# Nanobody design on an archaeal PRC-barrel protein

The nanobody covers a mixed surface of an archaeal PRC-barrel domain-containing protein. Hydrophobic side chains from strands, short helices and loops form its middle, with charged residues on either side.

Target sequence: MNTDEERYEELFGKLVVNNYGRAIGLLEKLYIDRQTGMIKFLGVRLNNDAPEEIVSMFSVDDEGMLLVPKEYVLSMRDFVIIRTPRPEE

Starting nanobody: QVQLVESGGGLVQSGDSLRLSCTASGRLSDFLLPGWYRQAPGKRRELVADILDSGNPNYADSVKGRFTISRDNTKDTVYLQMNSLKPEDTAVYYCNAWMLSEERDYWGKGTQVTVSS

Predicted structure:
């Protein structure tokens, strides 16, 4: 829990990209459950041209921060790569 | 006071199905990312499934194809349909959702699912 939080904090300011190569914004915040210490969401400050189809899948907070659930994170190296949900066919 | 209340747990045999329900005492639409976690003895609590407001579900790899999450906002309820149950699915299952206005998680008390071999 704390180790994961420290790793994510090292990535603040890094670009967030979806798994199809579309830039979303910059990682700026973590939302953490106070009882368990688990990270629930990454807070992403959106680029002006963030794709609307991705933005509409997730909620935003009162500051306009996109809330990406932690389990949507695929990779955390030079970029934060997130999985966009796919509809069931 | 807002609560998440689980039901539907029980003792079943391998291959059986169960459906868990989680009902919010307020409005489910006031929560984000309602979903299910489970914890087996000696293990960490792990995500099983959750669902975005857009309706897109997410599943742990171990349950894909067997479990289905859905929500019904008119009943303030999220469901977990569990098919083809295995002994490895034995755990306490917890409902979870985040209330954005309070910036905190809400958890149910949990319901036991036991799958005999």
């Amino acid at each position: 829990m704390n180790t994961d939080e420290e790793r994510y904090e090292e990535l603040f300011g890094k670009l967030v990209v979806n798994n199809y190569g579309r830039a979303i914004g910059l990682l700026e915040k973590l939302y953490i459950d106070r009882q368990t210490g688990m990270i629930k969401f990454l807070g992403v400050r959106l680029n002006n041209d963030a794709p609307e189809e991705i933005v509409s899948m997730f909620s935003v907070d009162d500051e306009g921060m996109l809330l990406v659930p932690k389990e949507y994170v695929l990779s955390m190296r030079d970029f934060v790569i997130i999985r966009t949900p796919r509809p069931e066919e | 006071q807002v609560q998440l209340v689980e039901s539907g747990g029980g003792l079943v045999q391998s291959g059986d199905s169960l459906r868990l329900s989680c009902t919010a005492s307020g409005r489910l639409s006031d929560f984000l990312l309602p979903g299910w976690y489970r914890q087996a003895p000696g293990k960490r609590r792990e995500l099983v499934a959750d669902i975005l407001d857009s309706g897109n579900p997410n599943y742990a790899d171990s349950v894909k194809g067997r479990f289905t999450i859905s929500r019904d906002n008119t009943k303030d309820t999220v469901y977990l349909q569990m098919n083809s149950l295995k002994p490895e699915d034995t755990a306490v299952y917890y409902c979870n959702a985040w209330m954005l206005s309070e910036e905190r998680d809400y958890w149910g008390k949990g319901t036991q699912v036991t799958v005999s071999s």

Numbering is sequential along each chain rather than by an antibody scheme. All structures and binding outcomes here are computed, and none has been measured.

The binder's CDR1 rests on target Phe41 and Pro69, while CDR2 runs past target Met57, Phe58, Tyr72 and Arg83. In CDR3, Trp98 lies against target Tyr31 to Asp33, Lys40 and Phe41. Each trial mutates the baseline, meaning the best design so far.

## CDR2 and the flanking loops

Trial 1 is D53N+S54V, which is predicted to reduce affinity sharply. In CDR2, Asp53 only grazes target Ser59, but Ser54 touches target Met57 and hydrogen-bonds to its backbone. The variant has no reliable pose. Valine lacks a hydroxyl, so loss of that bond is a plausible cause, though the two mutations are not separated.

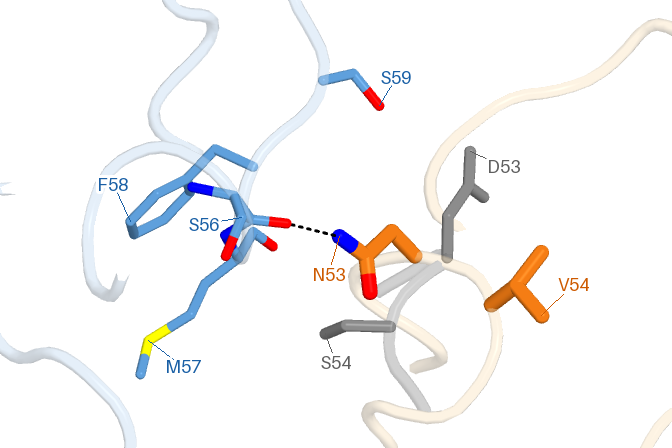
D53N+S54V beside target Met57 and Ser59, with old side chains in gray, new ones in orange and target residues in blue. Dashes in these pictures mark polar contacts in a single prediction; the description keeps to bonds found in a majority of the models.

In trial 2, L52N+D105Y, predicted binding deteriorates greatly. The binder's Leu52 sits against target Phe58, Pro69 and Tyr72, and its Asp105 in CDR3 forms a salt bridge with target Lys40. The variant cannot be placed with confidence. Either a polar amide in the hydrophobic patch or the missing charge could be responsible.

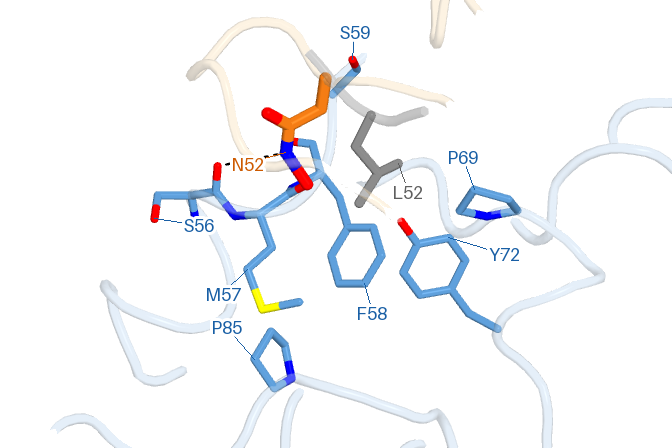
L52N among target Phe58, Pro69 and Tyr72.

Trial 3 is S54D alone, and the modelled interface is less stable. Asp54 loses the hydrogen bond and hardly reaches target Met57, while the binder's Leu52 loses contact with target Pro69. A carboxylate cannot donate a hydrogen bond as serine does, which may loosen this part of the loop.

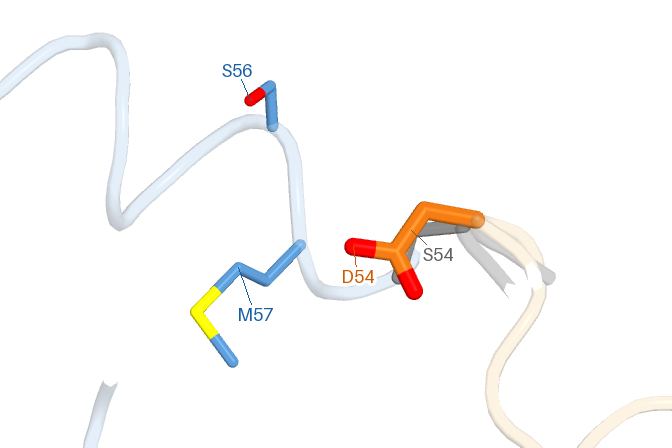
S54D next to target Ser56 and Met57.

With L52F+N56E, trial 4 is expected to fall far below the baseline. In the baseline, Leu52 fills the hydrophobic patch and Asn56 leans on target Pro85. No dependable pose remains to show whether the larger ring or the added charge is at fault.

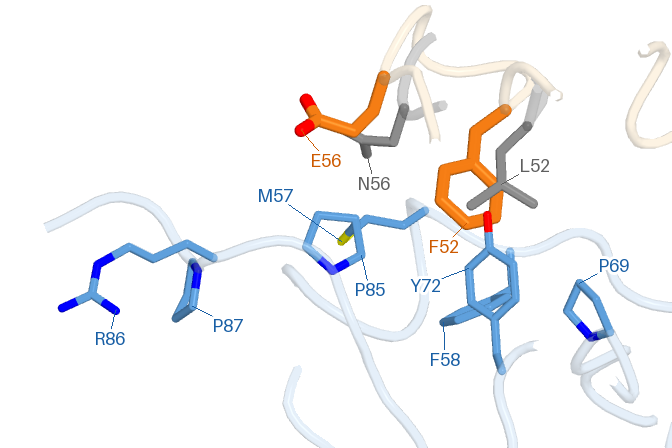
L52F+N56E with target Phe58, Pro69, Tyr72 and Pro85.

In trial 5, the affinity of L33K+D105S is estimated to be far lower than the baseline's, and its pose is uncertain. Lysine replaces the CDR1 leucine lying on target Phe41 and Pro69, while serine removes the salt bridge to target Lys40. Burying a charge and breaking an ion pair could both be costly.

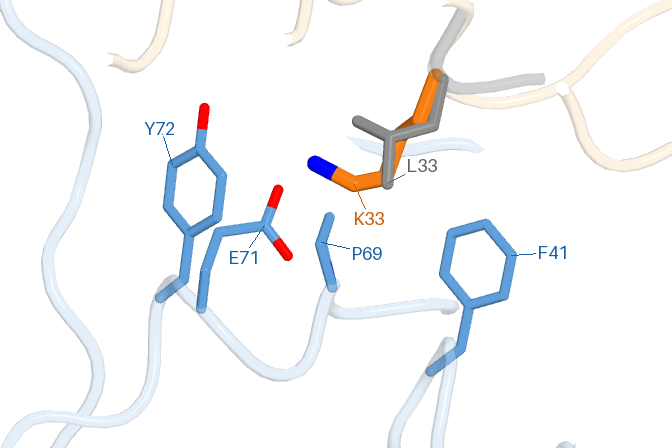
L33K laid onto the earlier design's pose, near target Phe41 and Pro69.

## Around target Tyr72 and Met57

Trial 6, N58Y, is predicted to bind better and becomes the baseline. The binder's Asn58 in CDR2 hydrogen-bonds to target Arg83, whereas Tyr58 lies against target Glu71 and Tyr72. The ring's broad contact is probably worth more than one polar bond.

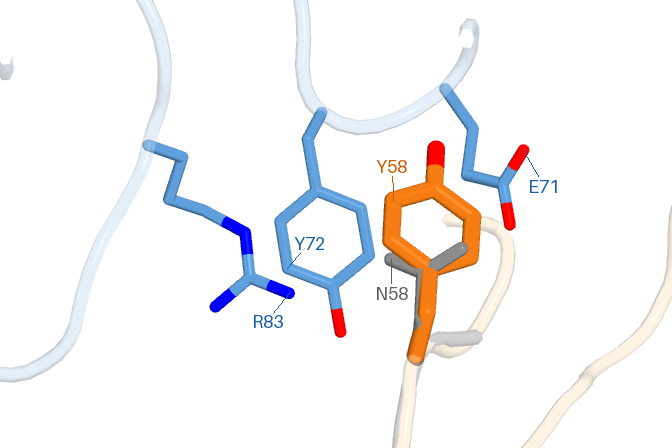
N58Y with target Glu71, Tyr72 and Arg83.

Trial 7 is S54D+Y58F, computed to weaken binding severely, with no trustworthy pose. It removes two hydroxyls, one from the serine bonded to target Met57 and one from the ring against target Glu71 and Tyr72. S54D is already unfavorable alone, so the effect of phenylalanine remains unclear.

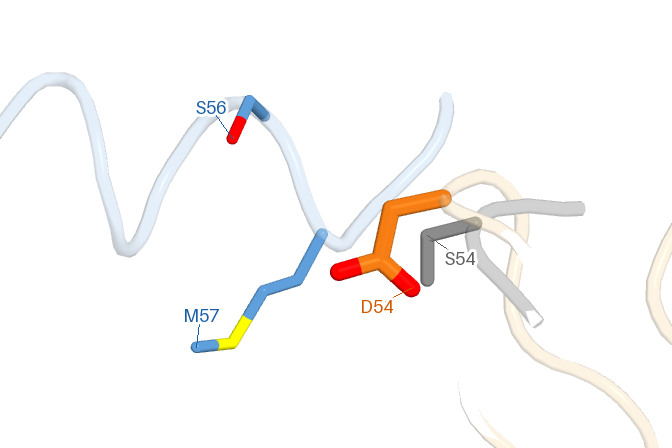
S54D beside target Ser56 and Met57.

In trial 8, N56Y+N96S, predicted binding improves, and both mutations are carried forward. The binder's Asn56, which hydrogen-bonds to target Tyr72 in the baseline, gives way to a ring touching target Met57, Tyr72 and Pro85. In CDR3, Ser96 gives up the asparagine's hydrogen bond to target Lys40. Elsewhere, binder Asp53 gains a hydrogen bond to target Ser59, and binder Arg104 moves away from target Arg34 to bond with Gln35. The added aromatic packing is a likely contributor, but neither mutation is tested alone.

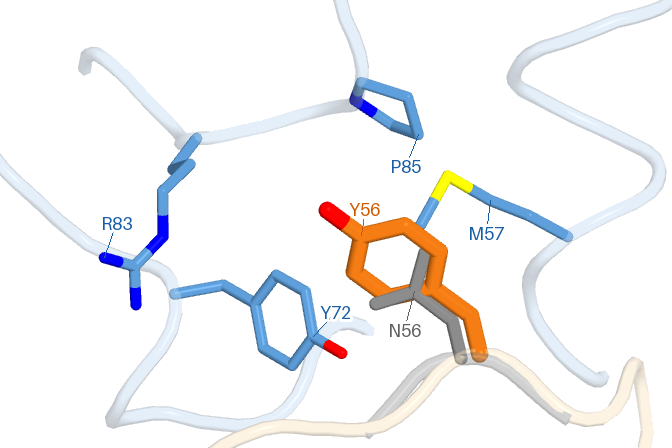
N56Y among target Met57, Tyr72 and Pro85.

## From target Phe41 to the Arg34 loop

Trial 9, L33I+R104H, gives an interface predicted to be less stable. The binder's Ile33 meets target Phe41 and Pro69 just as leucine does. In CDR3, however, His104 loses the arginine's hydrogen bond to target Gln35 and only brushes it and Asp33. That is the visible loss, although isoleucine's different shape may also matter.

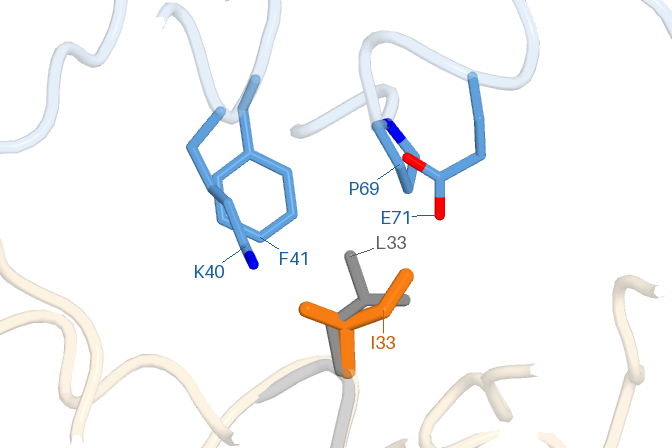
L33I against target Phe41 and Pro69.

With S54V+Y56D, trial 10 is expected to bind far worse than the baseline, and no convincing pose emerges. Valine removes the bond to the backbone of target Met57, and aspartate replaces the ring covering target Met57, Tyr72 and Pro85. CDR2 plausibly loses two neighboring supports at once.

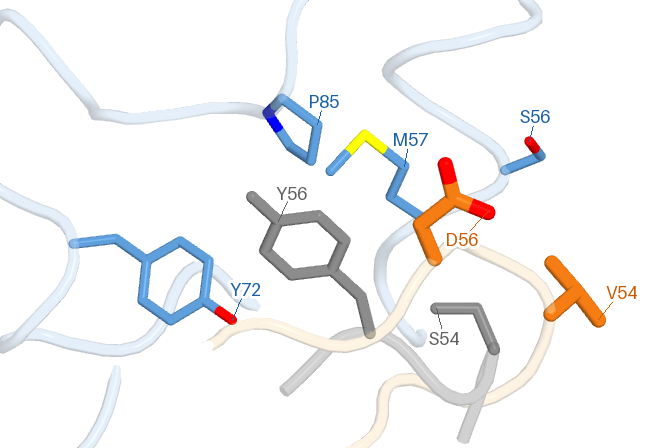
S54V+Y56D near target Met57, Tyr72 and Pro85.

In trial 11, the estimated affinity of E102D is close to that of the baseline, which stays unchanged. Either acid at this CDR3 position scarcely touches target Arg34, so the shorter side chain probably has little to lose.

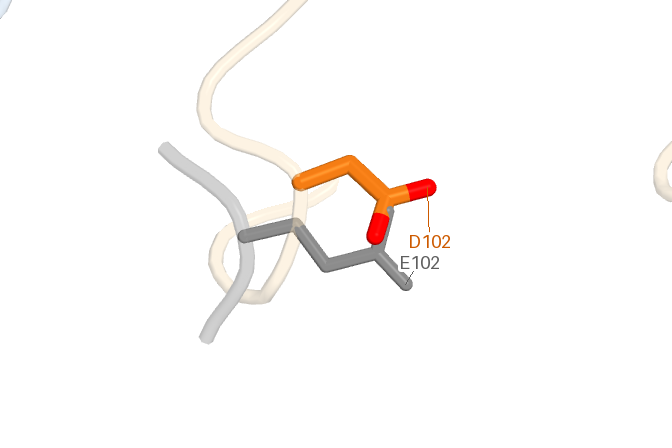
E102D, with no target residue close enough to be drawn.

## Target Glu71 and the Pro69 patch

Trial 12, Y58W+L100V, is modelled as the better binder and becomes the baseline. The binder's Trp58 keeps the packing on target Glu71 and Tyr72, loses contact with Arg83, and adds a hydrogen bond to the Glu71 backbone. In CDR3, Leu100 only skims target Asp61, and Val100 has no steady contact. Binder Asp53 loses its bond to target Ser59, and binder Trp98 leaves target Tyr31. The indole's new bond is an attractive explanation, but its contribution is not isolated.

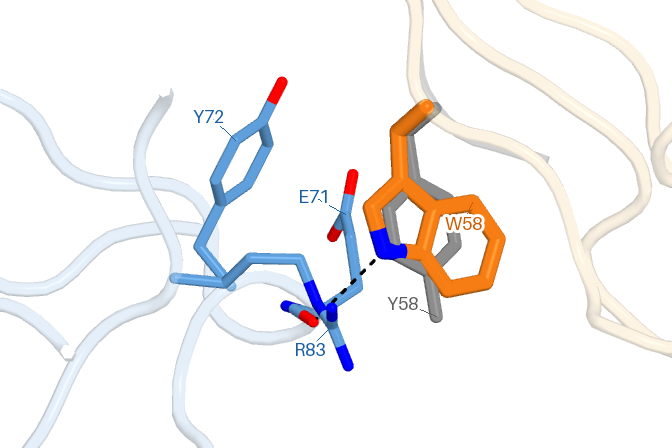
Y58W with target Glu71, Tyr72 and Arg83.

Trial 13 is W58R+R104H, predicted to lower affinity greatly. The binder's Arg58 still touches target Glu71 and Tyr72, but it loses the backbone bond and brings a positive charge close to target Arg83. Framework Leu47 also loses contact with target Glu71. His104 keeps the hydrogen bond to target Gln35 this time, which suggests that position 58 is the larger problem.

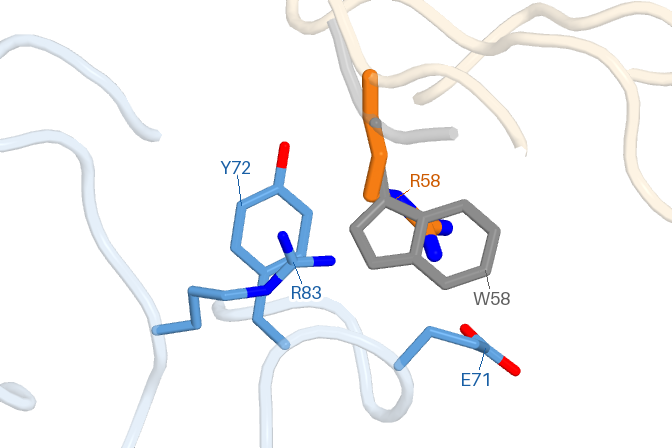
W58R near target Glu71, Tyr72 and Arg83.

In trial 14, L33F+Y56N, computed binding deteriorates sharply and the pose is unresolved. Phenylalanine replaces the leucine on target Phe41 and Pro69, and asparagine removes the ring from target Met57, Tyr72 and Pro85. Earlier baselines hold a pose with Asn56, so that reversion is not an obvious full explanation.

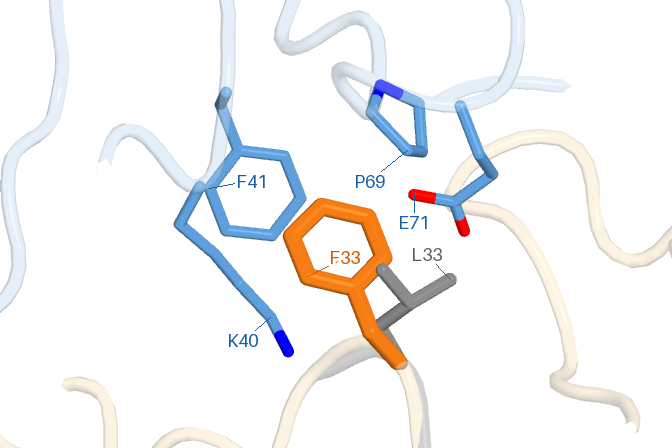
L33F laid onto the earlier design's pose, beside target Phe41 and Pro69.

Trial 15, L33Y+L52I, leaves the modelled interface about as stable as before and is not carried forward. The binder's Tyr33 keeps target Phe41 and Pro69 and reaches Ser59 and Leu67, hydrogen-bonding to both backbones. Binder Asp50 also gains a bond to target Tyr72. However, Ile52 keeps target Met57 and Phe58 but loses Pro69, and binder Ser54 lets go of target Met57. The gains and losses appear to cancel.

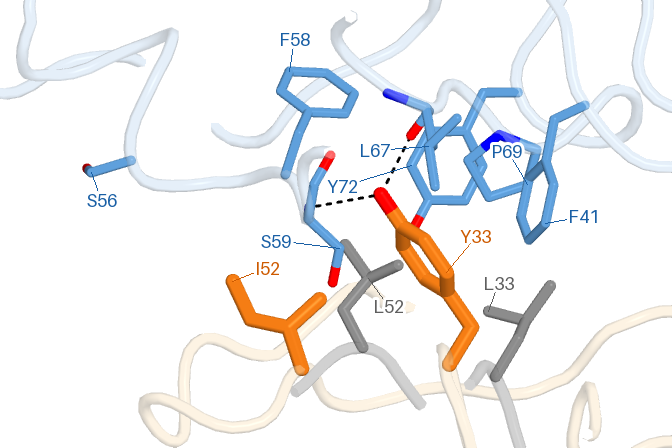
L33Y+L52I with target Phe41, Phe58, Ser59, Leu67 and Pro69.

With S54L+D105E, trial 16 is expected to trail the baseline by a wide margin and has no credible pose. Leucine cannot make serine's bond to target Met57. Glutamate keeps the charge but lengthens a residue that both pairs with target Lys40 and bonds through its own backbone to target Asp33. Either mutation could disturb the fit.

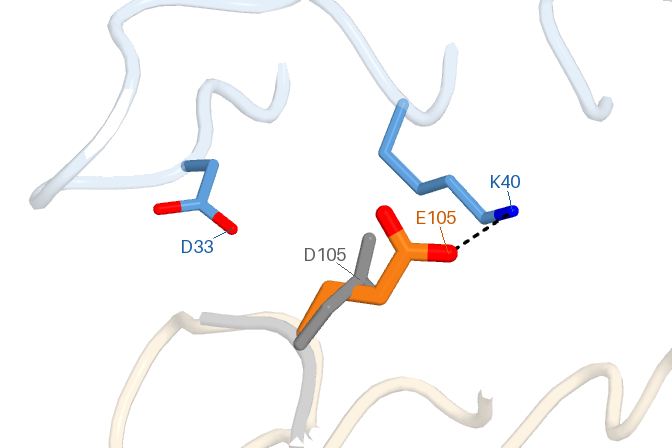
D105E beside target Asp33 and Lys40.

## What this surface favors

The best design comes from trial 12 and differs from the start by N56Y+N58W+N96S+L100V. It has a confidently modelled interface and is predicted to bind far better than the starting nanobody.

Final nanobody: QVQLVESGGGLVQSGDSLRLSCTASGRLSDFLLPGWYRQAPGKRRELVADILDSGYPWYADSVKGRFTISRDNTKDTVYLQMNSLKPEDTAVYYCSAWMVSEERDYWGKGTQVTVSS

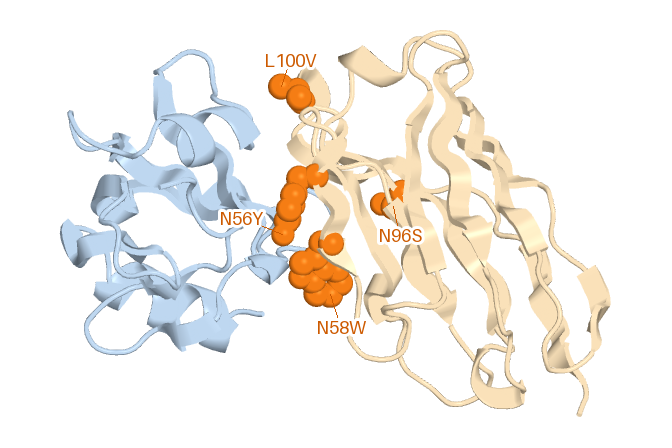
The final complex, with the target in pale blue, the binder in pale orange and side chains that differ from the start as orange spheres.

The predictions favor aromatic side chains around target Tyr72: tyrosine at binder position 56, reaching target Met57 and Pro85, and tryptophan at 58, bonding to the target's Glu71 backbone. They favor keeping binder Leu33 and Leu52 on the patch formed by target Phe41, Phe58 and Pro69, although Tyr33 with Ile52 is comparable. Binder position 54 suits a small hydrogen-bond donor, as every replacement of its serine comes with weaker predicted binding.

In CDR3, Trp98 packs on target Lys40 and Phe41 but is never varied. The predictions support retaining binder Asp105 opposite target Lys40 and binder Arg104 on target Gln35, while position 102 accepts either acid. On evidence that comes mostly from paired mutations, they argue against charged or small polar residues at binder positions 33 and 52, acids at 54 and 56, and a positive charge at 58 beside target Arg83.